Designing a minibinder against a RelE/ParE family toxin

The surface this binder covers is mostly helical, a stretch of oily side chains interspersed with glutamates. It belongs to a RelE/ParE family toxin of a type II toxin-antitoxin system from an unclassified Butyrivibrio, and the sequence used may be just one domain of the protein.

Target sequence: MDNYQIVMTPRARFELEEAFVAILELSASLDIAENYIDSIKNAVDQLSAFPKRGRIRERGEFAGKGYREIYIKEYTVIYRINEQALQIQIVAIKPSSIK

Starting binder, 89 residues: QKYLSEDGNKLIFEFKEGDNKLYVEFDLKTGKVTYRYVSKEKFGRRFTAETEDFAVLIFTSEDGIPTLVIFDKKKKKLYRKKLDEEKEQ

This is the structural model for those sequences.
């Protein structure tokens, strides 16, 4: 039974915080922003057991290089699977409107 | 930990993680942010604080430098400051 370790790059960690800030600015509520980010984190955490759940990313940044993507609310999480290390590397978390 | 100054013109925040402390002063009239570290070590996680009128957070930017965000809920205005001046103590 293999569960993959979730590893976030510095860029992905920063982009998650920028998402927090964006939702805070839109909602004027720390509670709303925190719940929103928790939803993204929960979906990311599920990749530990379901690493191939995301489709192959075919457009925009990271396209055509074997990266995968999942959509959560209005954000796209971009990641790759390192089978040798049993790791999922989260490389970006972008608004879905951005390629 | 956070508090408002007694004259009401400034918000003063204290953020603490282990031996790290960061004091932040926010001028309510000008939007000016001043700060100082008690130690040189960077914060490792997001901190949030909230008053009736303000939401405040600090997190680490991509380059490892902490960023402070203050959101004025009434004005719907966001203030942002990178804390790259490590020697303001």
């Amino acid at each position: 039974m293999d569960n993959y370790q979730i590893v976030m790059t510095p860029r992905a960690r920063f982009e998650l915080e920028e998402a927090f800030v964006a939702i805070l600015e839109l909602s004027a509520s720390l509670d709303i922003a925190e719940n929103y980010i928790d939803s993204i984190k929960n979906a990311v955490d599920q990749l530990s057991a379901f690493p191939k759940r995301g489709r192959i990313r075919e457009r925009g940044e990271f396209a055509g290089k074997g990266y995968r993507e999942i959509y959560i609310k209005e954000y796209t999480v971009i990641y790759r699977i390192n089978e040798q290390a049993l790791q999922i590397q989260i490389v970006a978390i972008k608004p879905s409107s951005i390629k | 930990q956070k508090y408002l100054s007694e004259d009401g013109n400034k918000l003063i925040f204290e953020f603490k993680e282990g031996d790290n402390k960061l004091y932040v002063e926010f001028d309510l009239k000008t939007g000016k942010v001043t700060y100082r570290y008690v130690s040189k070590e960077k914060f490792g996680r997001r901190f949030t604080a909230e008053t009736e009128d303000f939401a405040v957070l600090i997190f680490t930017s991509e380059d490892g430098i902490p960023t402070l965000v203050i959101f004025d809920k009434k004005k719907k205005k966001l203030y942002r400051k990178k804390l790259d001046e490590e020697k303001e103590q």

All structures and outcomes here are computed, not measured. The binder lays strands 5 to 8 and nearby loops across the target's Phe14, Phe20, Val21, Leu24 and Leu30. Each variant mutates the best binder so far, called the template, and is compared with it.

We begin with p.Phe59Arg+p.Phe71Leu+p.Arg80His. Phe59, on strand 6, rests on the target's Phe14, Glu17 and Val21. Phe71, on strand 7, covers the target's Leu24, Glu25 and Ala28, while Arg80, on strand 8, forms a salt bridge with its Glu18. The trio makes predicted binding much weaker, and no reliable complex emerges. Losing two rings and a charge pair together may be too much.

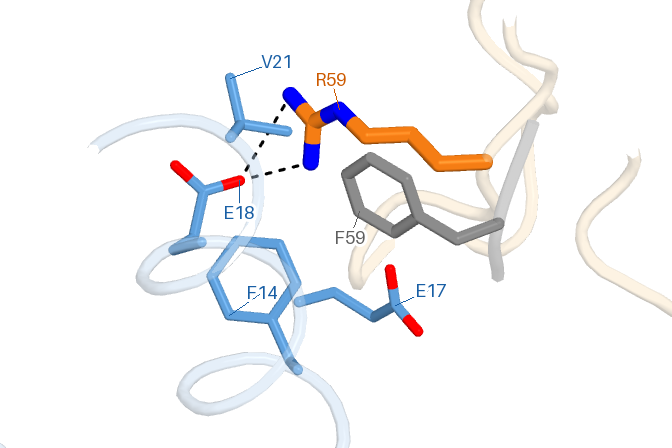
The p.Phe59Arg site with target Phe14, Glu17, Glu18 and Val21, showing the old side chain in gray, the new one in orange and target residues in blue. Throughout, dashed lines are the polar contacts of just the one model drawn; some don't hold up in repeat predictions, and the text doesn't count them.

In p.Arg46Tyr+p.Ala55Gln+p.Ser61His, the loop residue Arg46 starts out against the target's Phe20 and paired with its Glu17. On strand 6, Ala55 meets target Leu24 and Leu30, and Ser61 meets Phe14. With these applied, predicted binding is greatly reduced. Tyr46 touches only Glu17, Gln55 only Leu30, and His61 stays on Phe14. Binder Thr48 and Glu50 both leave Leu30. The lost salt bridge and added bulk at 55 are plausible causes.

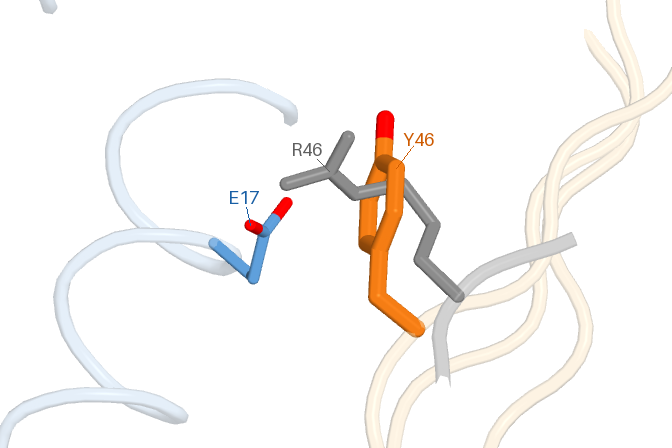
The p.Arg46Tyr site near target Glu17, with the old binder laid onto the new pose.

Next comes p.Ser5Lys+p.Glu52Lys+p.Leu57Val. Only Leu57, on strand 6, has steady contacts, with the target's Phe20 and Val21. Our calculations indicate that the set favors complex formation, and it becomes the template. Val57 keeps only Phe20, but binder Thr48 now reaches Phe20 too, and Arg46 gains a salt bridge to target Glu34. The shorter side chain may let the sheet settle, though the lysines could also help against this acidic surface.

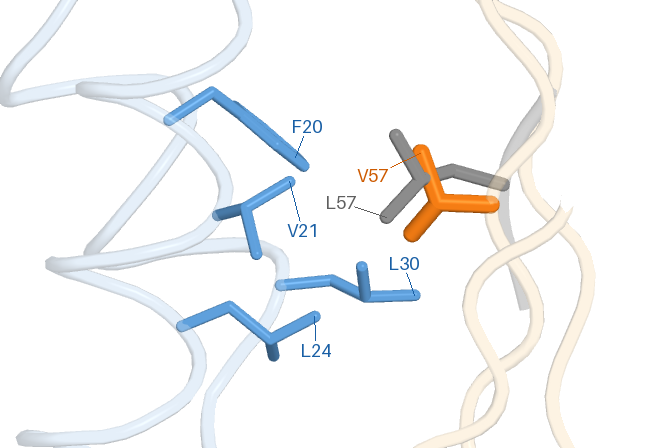
The p.Leu57Val site with target Phe20, Val21, Leu24 and Leu30.

The variant p.Glu50Asn+p.Phe59Arg+p.Arg80His alters strand 5, where Glu50 leans on target Leu30, along with the ring over Phe14 and the partner of Glu18. Bottom line: much poorer predicted binding. Asn50 keeps its contact, but Arg59 holds only Glu17 and His80 has no steady partner. Arginine probably suits the greasy Phe14 and Val21 patch poorly, and histidine is shorter than Arg80 and mostly uncharged.

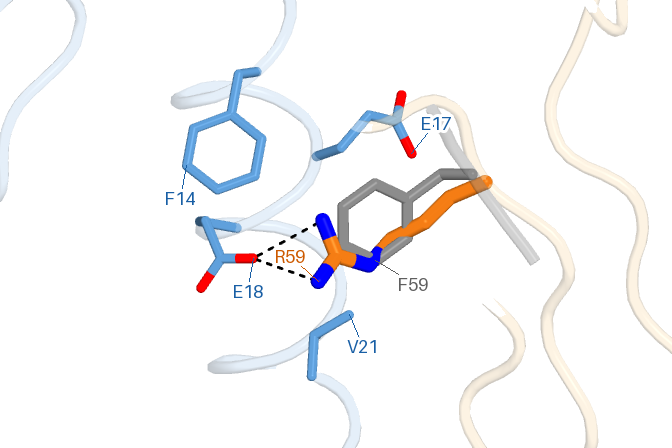
The p.Phe59Arg site with target Phe14, Glu17, Glu18 and Val21.

With p.Phe71Arg+p.Lys73Asn+p.Arg80Ile, the changes fall on the ring over target Leu24, a loop lysine that grazes Ala28, and the bridge to Glu18. They make modelled binding far weaker. Arg71 retains Leu24 and hydrogen-bonds to the backbone of Glu25, while Ile80 makes no lasting contact. One hydrogen bond apparently cannot repay the lost ring and salt bridge.

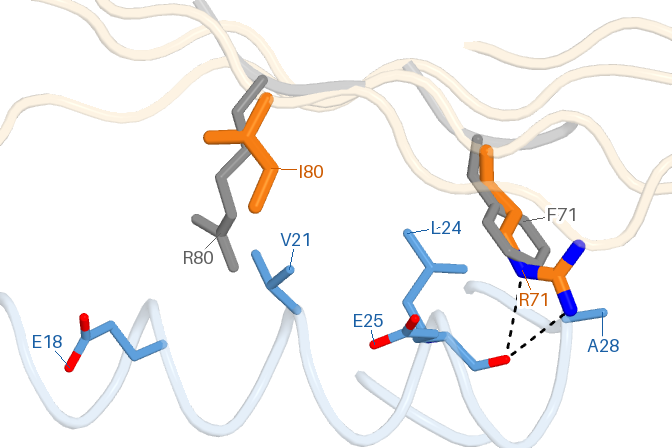
The p.Phe71Arg and p.Arg80Ile sites with target Glu18, Val21, Leu24, Glu25 and Ala28.

The mutations p.Gly18Lys+p.Tyr23Arg+p.Glu41Lys affect two binder loops and strand 3, all without steady target contact. With them applied, binding is expected to be roughly maintained, so the template stays. The new residues also remain clear of the target, suggesting that extra positive charge alone does little.

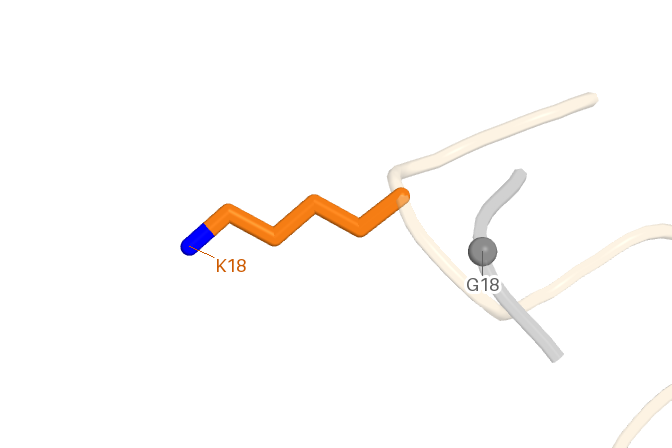
The binder's p.Gly18Lys site, with no target residue close enough to draw.

In p.Ala49Asp+p.Phe59Tyr+p.Glu62Gln, Ala49 on strand 5 only brushes target Leu30, Phe59 covers Phe14, Glu17 and Val21, and the loop residue Glu62 meets Pro10, Arg11 and Phe14. Our calculations indicate that the set is about neutral toward complex formation, and it is not kept. Tyr59 preserves the ring's contacts and adds a hydrogen bond to Glu18, while Gln62 loses Pro10. An exposed hydrogen bond may gain little over bonding to water.

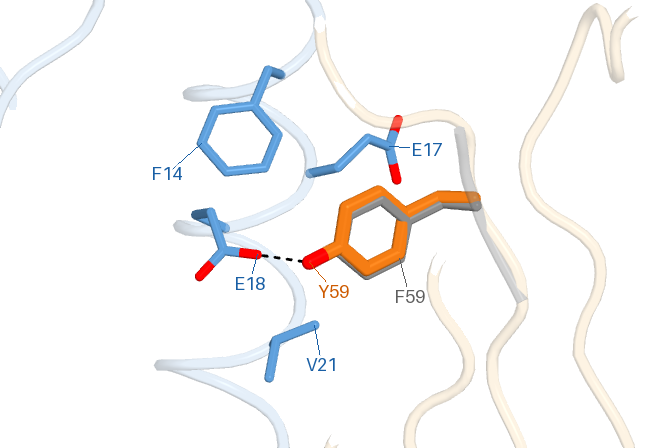
The p.Phe59Tyr site with target Phe14, Glu17, Glu18 and Val21.

Then p.Arg46Leu+p.Ala55Gly+p.Phe71Leu replaces the partner of target Glu17 and Glu34, plus both residues lying on Leu24. The verdict is far poorer predicted binding, without a trustworthy pose. Leucine cannot form salt bridges, and glycine tends to destabilize strands, so either could compound the missing ring.

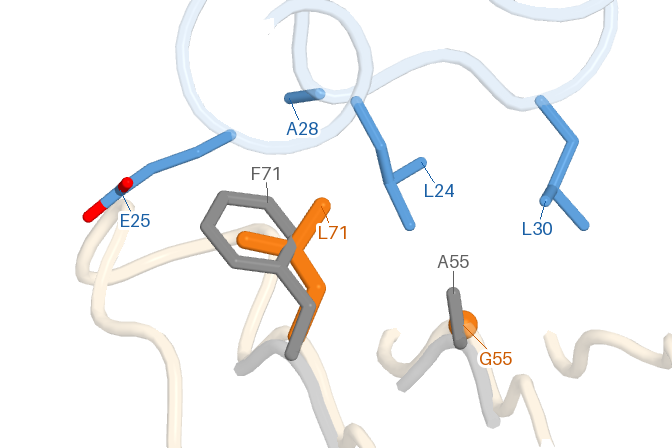
The p.Phe71Leu and p.Ala55Gly sites with target Leu24, Glu25, Ala28 and Leu30.

The variant p.Glu50Asp+p.Glu62Lys+p.Phe71Asn changes residues touching target Leu30, the Pro10 to Phe14 turn of helix, and the Leu24 to Ala28 stretch, respectively. It makes predicted binding weaker. Asp50 stays on Leu30, but Lys62 keeps only Phe14 and Asn71 only Leu24. Asparagine offers less surface than phenylalanine, and the lysine may be repelled by target Arg11.

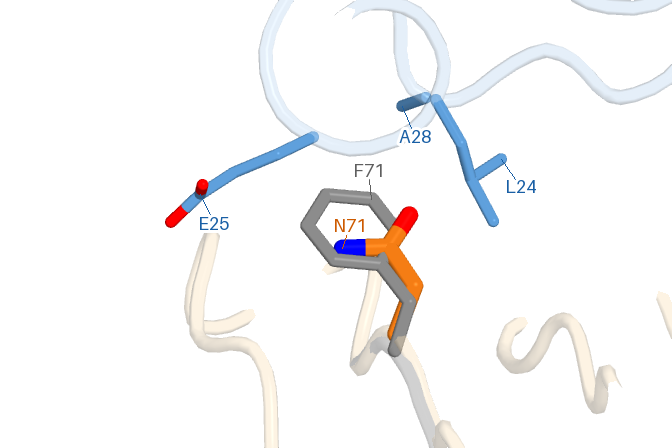
The p.Phe71Asn site with target Leu24, Glu25 and Ala28.

In p.Glu50Ile+p.Phe59Ala+p.Val69Phe, Glu50 starts on target Leu30, while Phe59 and strand 7's Val69 share Val21. With these applied, expected binding is sharply reduced, and the complex has no dependable arrangement. Alanine probably leaves a hollow, and a ring at 69 may crowd Val21.

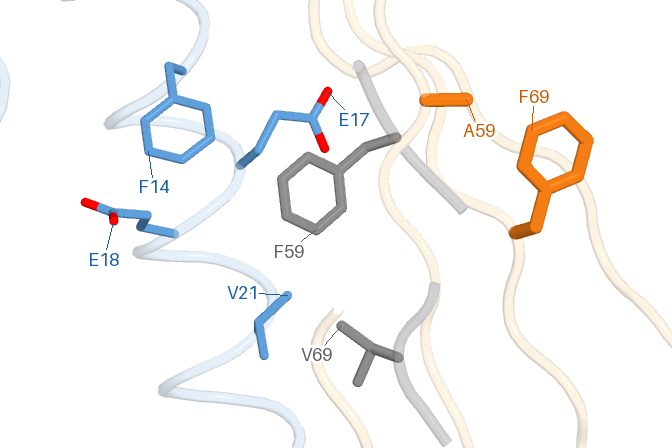
The p.Phe59Ala and p.Val69Phe sites with target Phe14, Glu17, Glu18 and Val21.

Next, p.Val57Gln+p.Glu62Leu+p.Phe71Tyr swaps residues resting on target Phe20, Arg11 and Leu24, among others. Our calculations indicate that this strongly disfavors complex formation, leaving the pose uncertain. Polar glutamine against Phe20 is a reasonable suspect, but the tyrosine and leucine cannot be cleared.

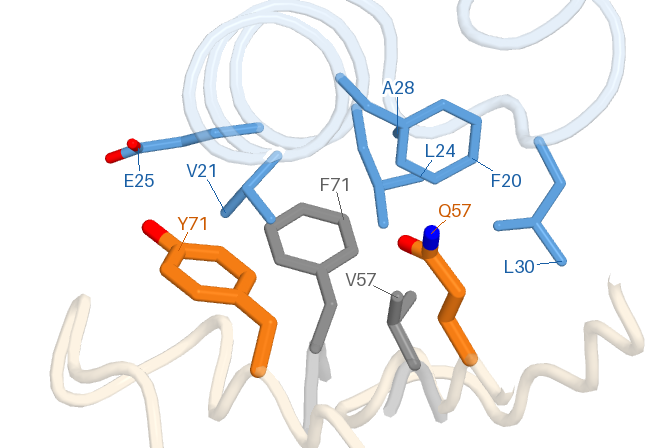
The p.Phe71Tyr and p.Val57Gln sites with target Phe20, Val21, Leu24, Glu25, Ala28 and Leu30.

The set p.Arg46Lys+p.Ala55Lys+p.Phe71Gly revisits the bridges to target Glu17 and Glu34 and the cover over Leu24. Bottom line: much poorer computed binding, with no convincing complex. Lys46 preserves the charge, but a long, charged residue at 55 and no side chain at 71 probably leave Leu24 badly matched.

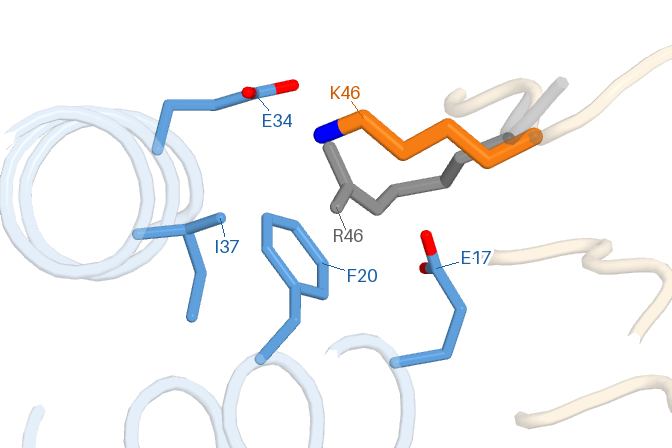
The p.Arg46Lys site with target Glu17, Phe20, Glu34 and Ile37, with the variant laid onto the earlier design's pose.

In p.Asp19Asn+p.Phe59Tyr+p.Ile65Asp, the loop residue Asp19 and strand 7's Ile65 lack steady contacts, while Phe59 sits on target Phe14, Glu17 and Val21. The set makes predicted binding essentially no different, and the template stands. Tyr59 again keeps those contacts and hydrogen-bonds to Glu18, so its hydroxyl seems tolerated without clear benefit.

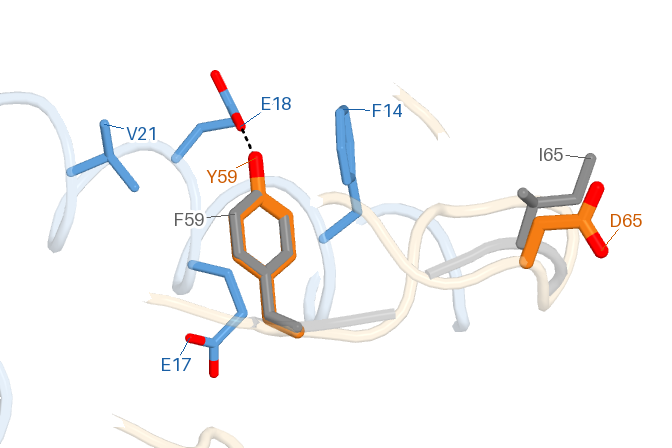
The p.Phe59Tyr and p.Ile65Asp sites with target Phe14, Glu17, Glu18 and Val21.

The variant p.Phe59Ile+p.Glu62Asp+p.Leu78Met alters two residues touching target Phe14, plus Leu78 on strand 8, which meets Val21 and Glu25. With it applied, modelled binding is about maintained, and it is not adopted. Ile59 keeps Glu17 and Val21, Asp62 only Pro10, and Met78 both old partners. Position 59 thus seems to need hydrophobic bulk more than a ring.

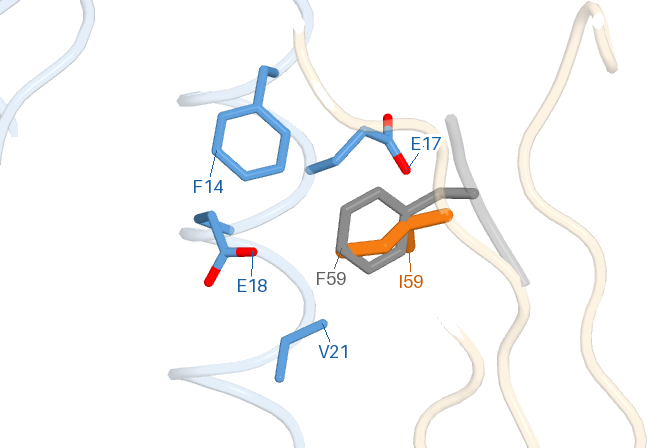
The p.Phe59Ile site with target Phe14, Glu17, Glu18 and Val21.

The mutations p.Leu28Lys+p.Val38Gln+p.Thr67Ile lie in a binder loop, strand 4 and strand 7, none in steady contact with the target. Our calculations indicate that they favor complex formation, and this becomes the template. Ile67 now packs against target Phe14, while the other two stay away. Added hydrophobic contact is the likeliest explanation, although no variant tests it alone.

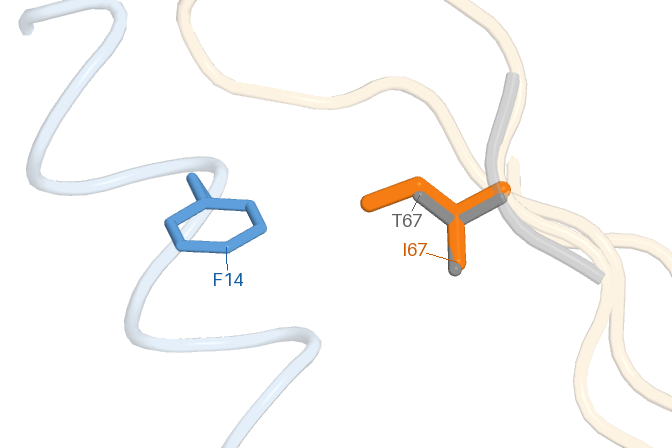
The p.Thr67Ile site with target Phe14.

In p.Phe43Leu+p.Thr60Leu+p.Leu78Lys, the loop residue Phe43 has no steady partner, Thr60 on strand 6 skims target Phe14, and Leu78 lies on Val21 and Glu25. The upshot is predicted binding little changed, so the template remains. Lys78 gives up Val21 but forms a salt bridge with Glu25, perhaps an even trade. Binder Ser61 also slips off Phe14.

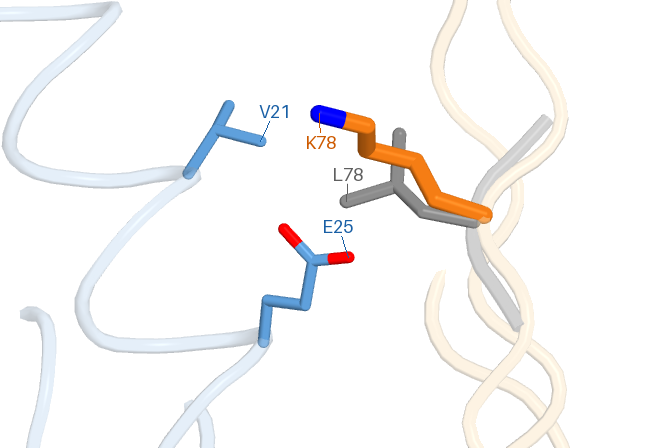
The p.Leu78Lys site with target Val21 and Glu25.

With p.Thr48Ile+p.Lys73Asn+p.Arg80Met, the old residues are Thr48 on strand 5, against target Phe20 and Leu30, Lys73 at the fringe of Ala28, and Arg80, paired with Glu18. The set makes predicted binding much weaker. Ile48 loses both partners, and Met80 touches Val21 instead of Glu18. Binder Arg46, Ala55 and Val69 lose Glu34, Leu24 and Val21, respectively, suggesting that the sheet shifts when these anchors go.

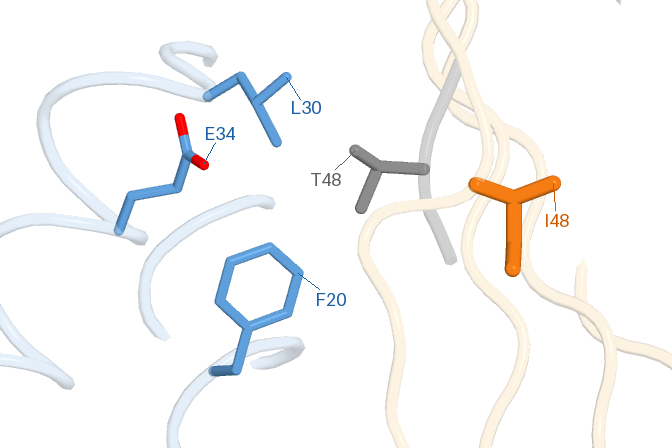
The p.Thr48Ile site with target Phe20, Leu30 and Glu34.

The best design overall carries p.Ser5Lys+p.Leu28Lys+p.Val38Gln+p.Glu52Lys+p.Leu57Val+p.Thr67Ile. It is predicted to bind far better than the start, with a confidently modelled interface.

Final binder: QKYLKEDGNKLIFEFKEGDNKLYVEFDKKTGKVTYRYQSKEKFGRRFTAETKDFAVVIFTSEDGIPILVIFDKKKKKLYRKKLDEEKEQ

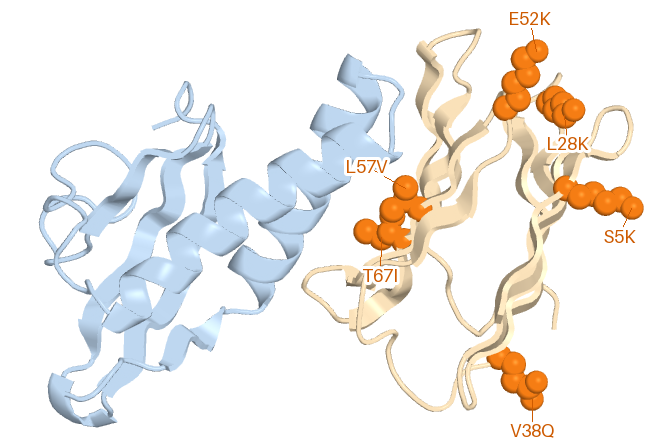
The final complex, with the target in pale blue, the binder in pale orange and side chains that differ from the start as orange spheres.

For this target, the predictions favor a hydrophobic sheet flanked by arginines, with the caution that every mutation was tested in company. On the binder, they favor small Ala55 against target Leu24 and Leu30, Thr48 and Val57 against Phe20, Val69 against Val21, Ile67 against Phe14, and Phe71 across Leu24, Glu25 and Ala28. Position 59 accepts phenylalanine, tyrosine or isoleucine. Arg46 pairs with target Glu17 and Glu34, and Arg80 with Glu18. There is more freedom at 62, where glutamine and aspartate are tolerated, and at 78, which takes methionine or lysine.

The predictions argue against replacing Arg46, Phe71 or Arg80, since every variant that does so fares worse. They also discourage arginine or alanine at 59, long polar side chains at 55 and 57, and a bulky ring at 69.